A leucine at the end of a helix, just where the chain turns into a loop, marks the middle of the site considered here, offering a binder both a hydrophobic side chain and a backbone open to hydrogen bonding. It belongs to an HTH lysR-type domain-containing protein from Alphaproteobacteria, and the sequence used may be a single domain of that protein. The binder is a nanobody of 112 residues.

Target sequence: MARENVNDLLAFLAVARERSFTRAAAKVGVSQSALSHTIRQLEAKLGIRLLTRTTRAVSPTEAGQRLLDSIGPHFDEIETLSWPPRAGRRNSVRWL

Starting nanobody: EVQLVESGGGLVQAGGSLRLSCVASGIGPLSEILAWYRQPPGNERDWVATIILDLAFYADSVKGRFTVSRDNAKNTLYLQMNSLEPEDTATYYCWDLILDIWGQGTLVTVSS

Predicted complex (target, then binder):
């Protein structure tokens, strides 16, 4: 449950940083449609738009930029500090 | 182990105000991403407001009347509800997105 929401946030971070669904999908190893669906589900859960829905470009909205700035460093720091070797699952977690 | 507990609901006349609180019991602080939802009688849960750290977002139906805030020292999420209307009658739930936990809800009834 909590891992699923963290993975949703990581999907958002990838797209926001790459500014491209194609590049982000390639980086996280999922299809573009899966990545787009994941982010739409996150936006629905939060009740806000995180990415611009224009026909030409993908970029964060104001809310998306604040989320990116607020949680991006925390997730990088958490990955560095918070991955103790419990049950041997450390290497199987991919950044999606 | 961690539970969210909402309080502050009650019966209020239209035009009145209420403040709801959501406190995390147990170990650990409320996360960075919190929301209020409400479930009107006989209906599905509707999104009300979201707070990401100090940035707040609102459903159109409550914008300008409701204010979400957090007090990290008290580990508490608040919803200030002003100019209440009968359509605001619902059970109000807080939600912590990172932990993916919901409170048990607090009932708000707005009489006309």

Residues are numbered sequentially along each chain, without an antibody numbering scheme. Every structure and outcome below is a computed view of the interface, and none is a laboratory measurement.

The leucine is the target's L46. In the starting model, the nanobody's framework residue W47 and CDR2 residue T50 rest against it and hydrogen bond to its backbone, while Y37 bonds to the backbone of the target's neighbouring K45. CDR2 also covers the helix carrying the target's A63, R66, L67 and S70, and CDR3 reaches the target's N-terminal region. All changes are in the nanobody, and each variant is compared with the parent sequence, the best design up to that point.

The CDR3 variant L99F/D100E ranks worse than the starting parent. L99 only grazes the target's A2, whereas D100 lies against M1, A2 and N5. Both replacements are larger and may crowd this edge, but the variant has no reliable pose, and their effects cannot be separated.

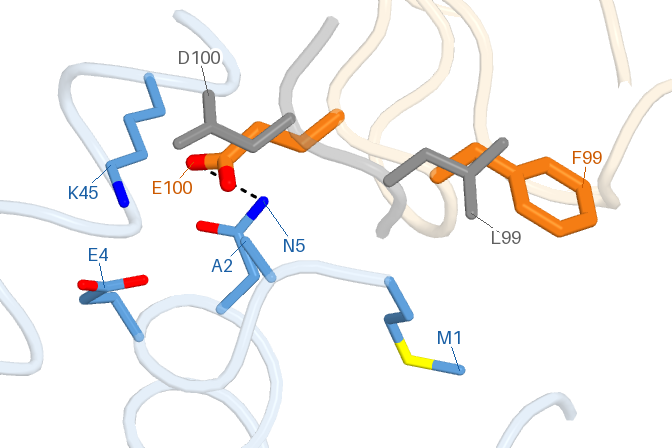
L99F/D100E beside the target's M1, A2, E4, N5 and K45, with old side chains in gray, new ones in orange and target residues in blue. Each close-up shows one of several predicted models, with close polar atoms joined by dashes; the discussion ignores those that don't recur across predictions.

D54S, in CDR2, leaves the ranking about level and is not kept. The aspartate forms a salt bridge with the target's R66; serine makes no lasting contact, and the nanobody's D100 also loses touch with the target's N5. The charge pair therefore appears dispensable.

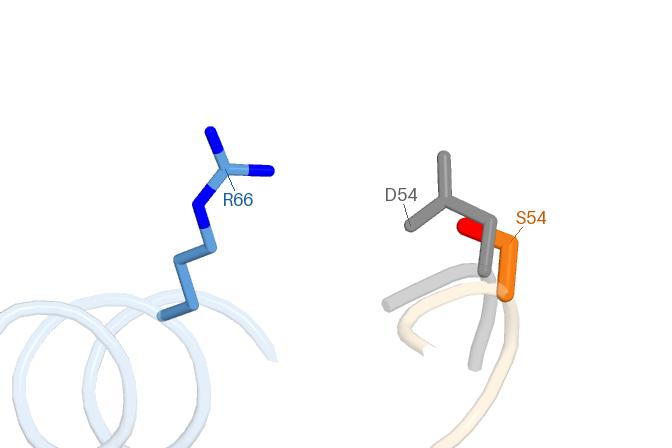
D54S next to the target's R66.

With F57Q, also in CDR2, predicted affinity is essentially unchanged, and the parent stays. The phenylalanine rests on the target's I48 and A63, but glutamine reaches only I48. New packing may compensate, as the nanobody's I33 meets the target's L46, and T50 and I52 meet I48.

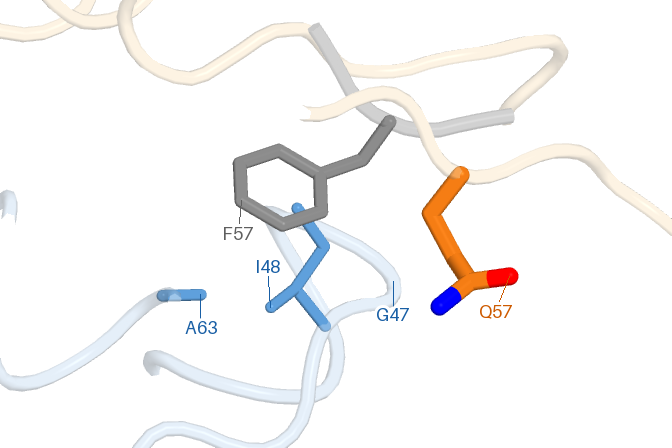
F57Q with the target's G47, I48 and A63.

L53F/I98T ranks lower. In the parent, L53 of CDR2 sits against the target's S70, and I98 of CDR3 brushes A2 and L9. One change adds bulk and the other polarity, but the variant cannot be placed confidently and neither can be singled out.

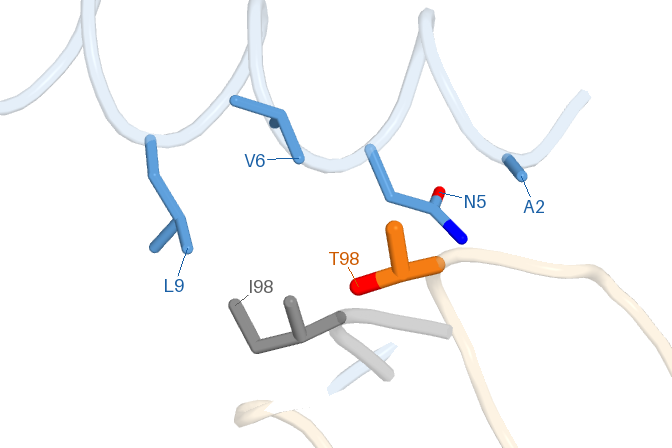
I98T near the target's A2, N5, V6 and L9.

Predicted affinity decreases with T50P/I98V/L99K, and no dependable pose emerges. I98 and L99 have only glancing contacts, whereas T50 bonds to the backbone of the target's L46. Proline has neither a hydroxyl nor an amide hydrogen, making it a plausible, though untested, cause.

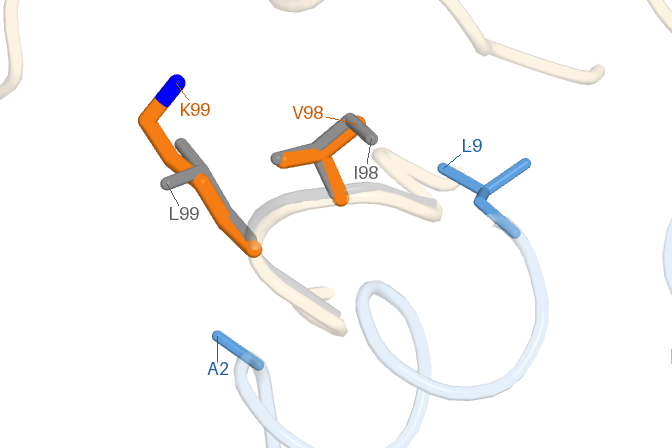
I98V/L99K, laid onto the parent's pose, with the target's A2 and L9.

The CDR1 change E32T ranks about the same as the parent and is set aside. Glutamate skims the target's H74, and threonine skims I71 instead. Elsewhere, the nanobody's I33 gains contact with the target's L46 and D54 loses its salt bridge to R66, again suggesting that the bridge matters little.

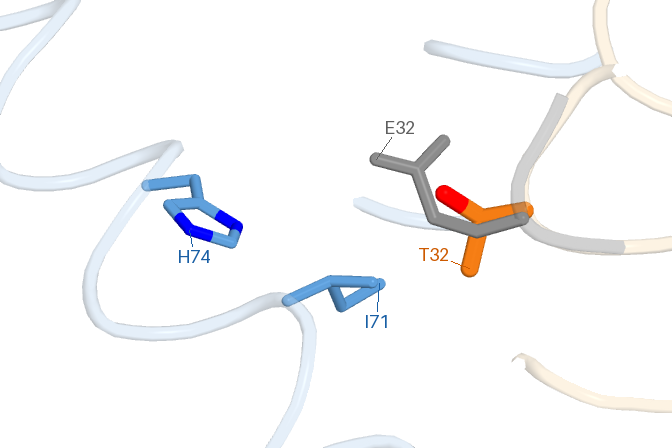
E32T with the target's I71 and H74.

L97T, in CDR3, ranks worse. The leucine nestles among the target's N5, L9 and L46, and its backbone hydrogen bonds to N5. With threonine, the model finds no convincing pose. Because this change is made alone, it suggests that a short, polar side chain cannot cover this largely hydrophobic patch.

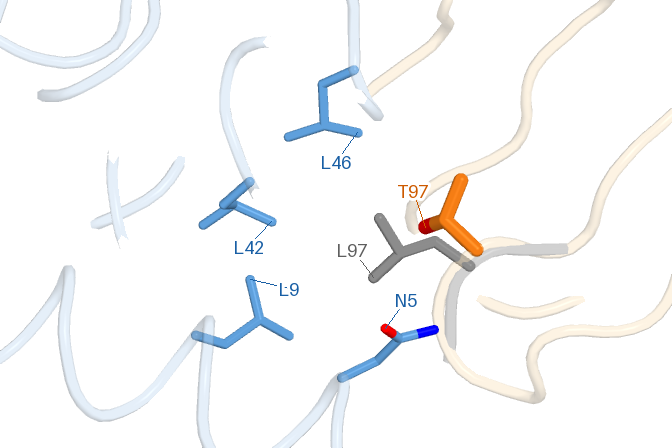
L97T, laid onto the parent's pose, with the target's N5, L9, L42 and L46.

I52V makes no appreciable difference to the ranking and is not adopted. Either side chain at this CDR2 position leans on the target's L67, so the extra carbon of isoleucine seems unnecessary. A new hydrogen bond from the nanobody's D100 to the backbone of the target's M1 brings no evident benefit.

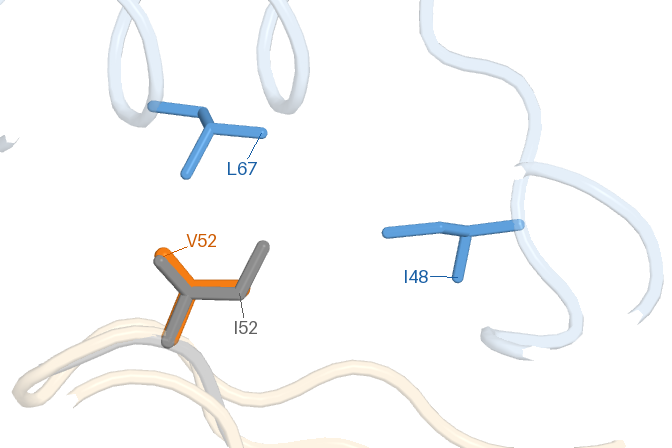
I52V beside the target's I48 and L67.

The CDR2 variant T50Y/L53D/L55I ranks lower than the parent. The original residues touch the target's L46, S70 and R66, respectively, but the new pose is too uncertain to interpret. Tyrosine may be too large for the space beside L46, although the accompanying changes could equally contribute.

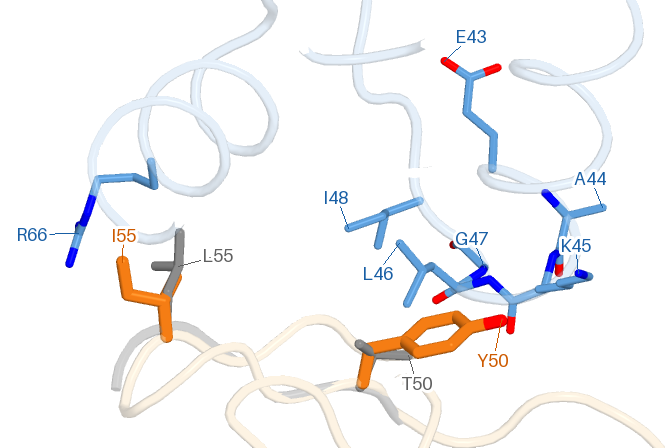
T50Y/L55I, laid onto the parent's pose, with the target's K45, L46, G47, I48 and R66.

For D54I/F57R/L97P, predicted affinity decreases and the pose is unresolved. The changes remove the acid paired with the target's R66, the ring on I48 and A63, and the leucine against L9 and L46. The earlier single changes point toward position 97, where proline could also distort the backbone bond to N5, but that remains an inference.

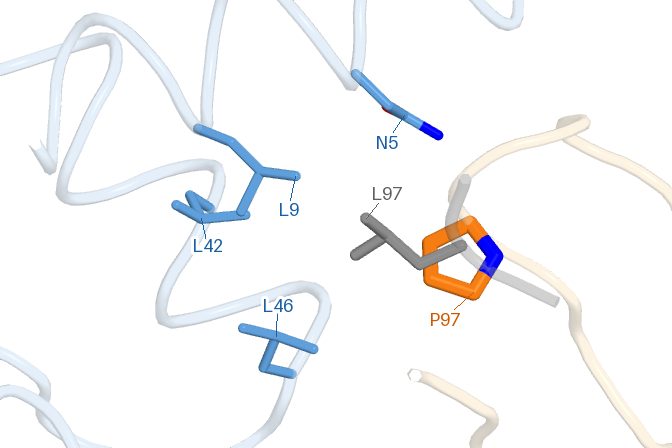
L97P, laid onto the parent's pose, with the target's N5, L9, L42 and L46.

F57L/D100S also ranks worse, without a trustworthy pose. Smaller side chains replace the ring on the target's I48 and A63 and the aspartate on M1, A2 and N5. Since position 57 tolerates glutamine, the loss of D100 may matter, but no variant tests it alone.

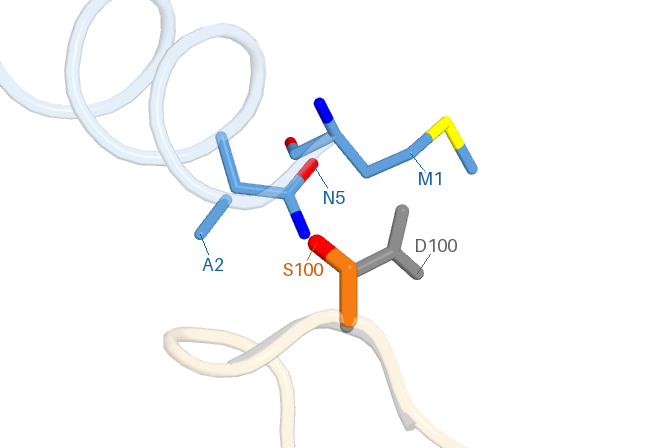
D100S, laid onto the parent's pose, with the target's M1, A2 and N5.

L55Q, in CDR2, ranks far higher and replaces the starting design as the parent sequence. Leucine lies against the target's R66, whereas glutamine hydrogen bonds to E62. A polar amide plausibly suits this charged surface better than a hydrocarbon does. The interface also tightens elsewhere: the nanobody's E32 bonds to the target's S70, L53 meets R66, and L97 reaches L42.

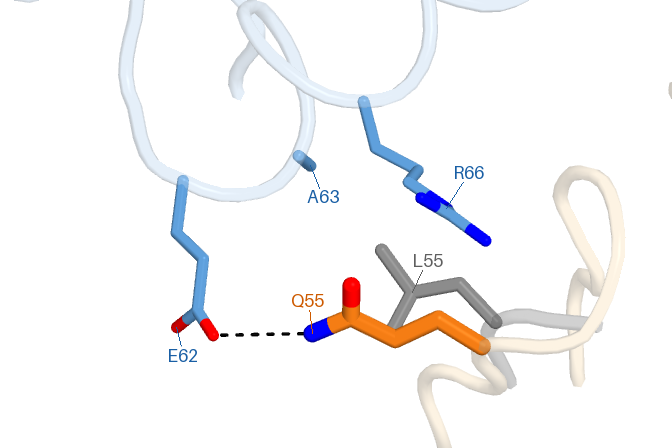
L55Q with the target's E62, A63 and R66.

Predicted affinity increases with L97F, which is carried forward. Phenylalanine preserves the backbone bond to the target's N5 and the packing against N5, L9, L42 and L46, and extends it to K45. The nanobody's I33 also settles against L46. The larger ring probably fills the patch more completely, consistent with the decline seen for threonine.

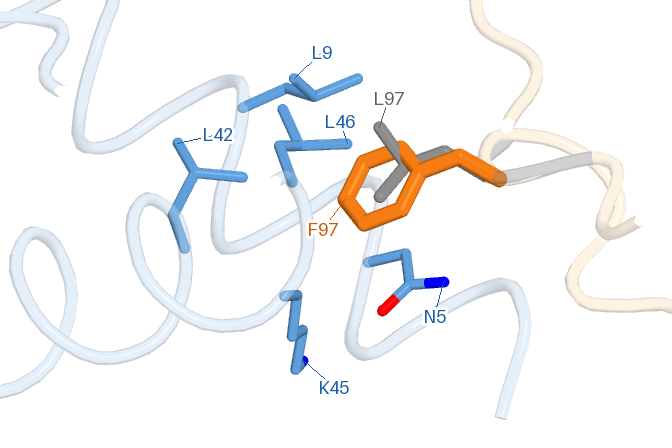
L97F among the target's N5, L9, L42, K45 and L46.

S31T/F57Y/L99R ranks better and becomes the parent. Position 31, in CDR1, has no stable target contact before or after, and R99 grazes the target's A2 just as leucine does. Tyrosine keeps the ring on I48 and A63 and adds a hydrogen bond to E62, while the nanobody's Q55 loses its own bond to that glutamate. The added hydroxyl is the most visible explanation, but its contribution is not isolated.

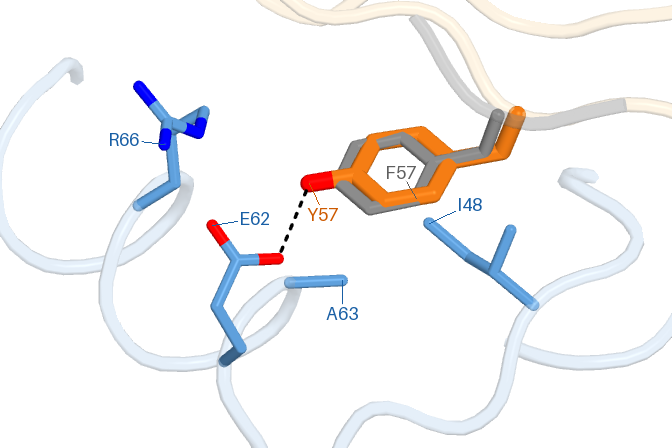
F57Y with the target's I48, E62, A63 and R66.

I33T/L53P ranks far worse, so the parent is retained. I33, in CDR1, spans the target's L9, L46 and L67, of which threonine keeps only L67. Proline still touches S70, as L53 does. The nanobody's Y57 also loses its bond to the target's E62, and F97 its contact with K45. Thinner hydrophobic packing at position 33 is a likely cause, though proline may also reshape CDR2.

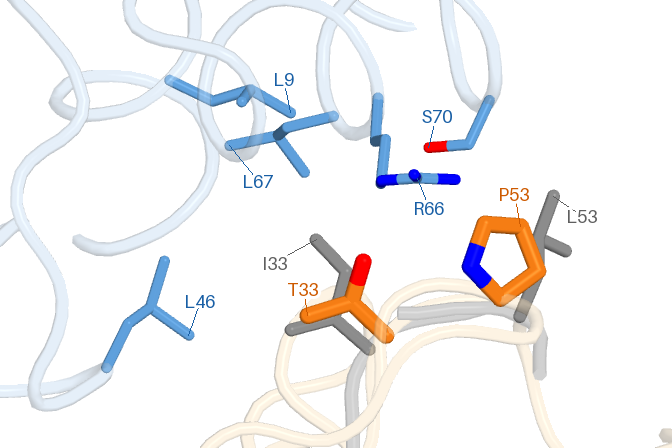
I33T/L53P with the target's L9, L46, R66, L67 and S70.

L53I/I98P ranks higher, and both changes enter the parent sequence. Where L53 touches the target's S70, isoleucine lies along R66, D69 and S70. Where I98 only brushes A2, V6, L9 and I71, proline sits firmly against the target's L9 and W95, and may also stiffen CDR3. In addition, the nanobody's E32 bonds to S70 once more and Y57 packs against E62. Both positions gain contact, so the credit cannot be assigned to either.

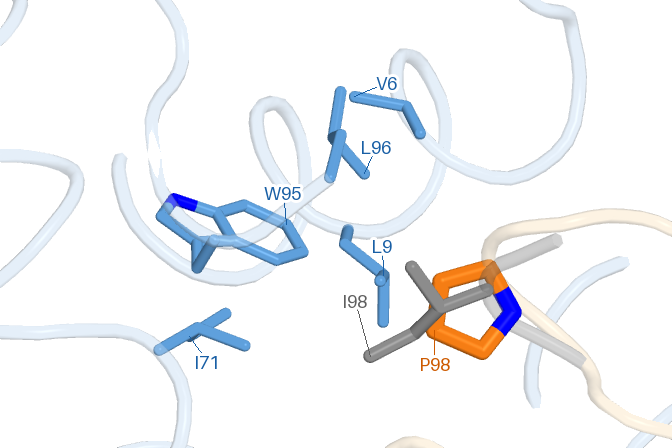
I98P with the target's V6, L9, I71, W95 and L96.

With F97Q, predicted affinity decreases sharply, and the change is discarded. Phenylalanine is lodged among the target's N5, L9, L42, K45 and L46. Glutamine appears in a different binding pose, hydrogen bonding to the backbone of A63, bonding through its own backbone to R66, and touching R66 and L67. As with threonine, a polar side chain seems unable to hold CDR3 on the hydrophobic patch.

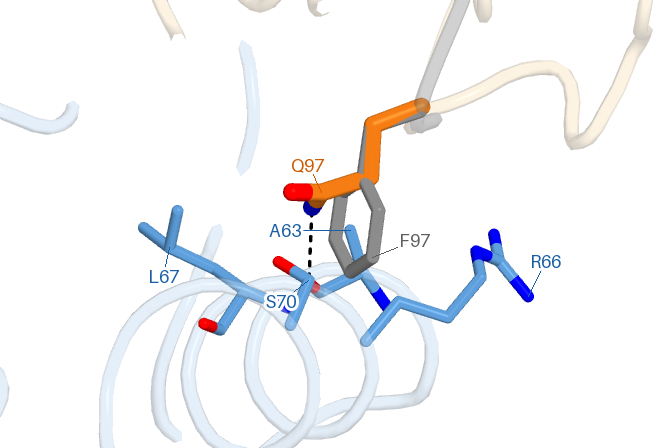
F97Q, with the parent laid onto the new pose, beside the target's A63, R66, L67 and S70.

The best design overall is therefore the parent obtained with L53I/I98P, which carries S31T/L53I/L55Q/F57Y/L97F/I98P/L99R relative to the start. It ranks far better than the starting nanobody, and its interface is predicted with confidence.

Final nanobody: EVQLVESGGGLVQAGGSLRLSCVASGIGPLTEILAWYRQPPGNERDWVATIIIDQAYYADSVKGRFTVSRDNAKNTLYLQMNSLEPEDTATYYCWDFPRDIWGQGTLVTVSS

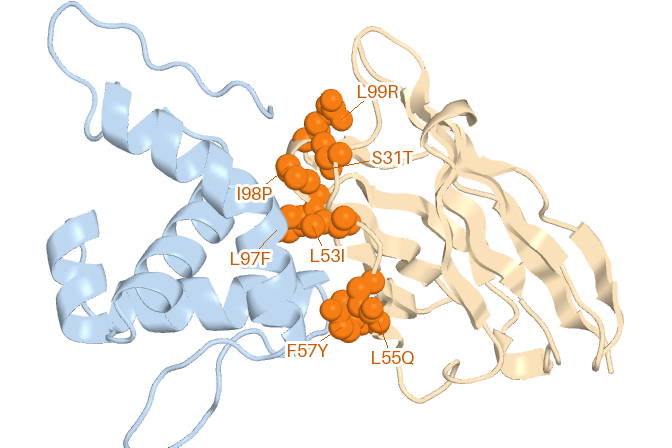
The whole final complex, with the target in pale blue, the nanobody in pale orange and side chains that differ from the start as orange spheres.

For this target, the predictions favor hydrophobic coverage of L9, L42, L46 and L67, bordered by polar contacts. Nanobody position 97 is best served by a large nonpolar side chain, phenylalanine above leucine, with isoleucine at position 33 alongside it. Y37, W47 and T50 hold the backbone of the target's K45 and L46, although the first two are never varied and T50 only in combination. Near the target's E62 and R66, the models prefer glutamine to leucine at position 55. Tyrosine at 57, isoleucine at 53 and proline at 98 also fit well, with support only from combined changes, while the particular side chains at 32, 52 and 54 seem to matter less. The clearest thing to avoid is a polar residue at 97; the predictions also caution, less directly, against shrinking I33 or replacing T50 or D100.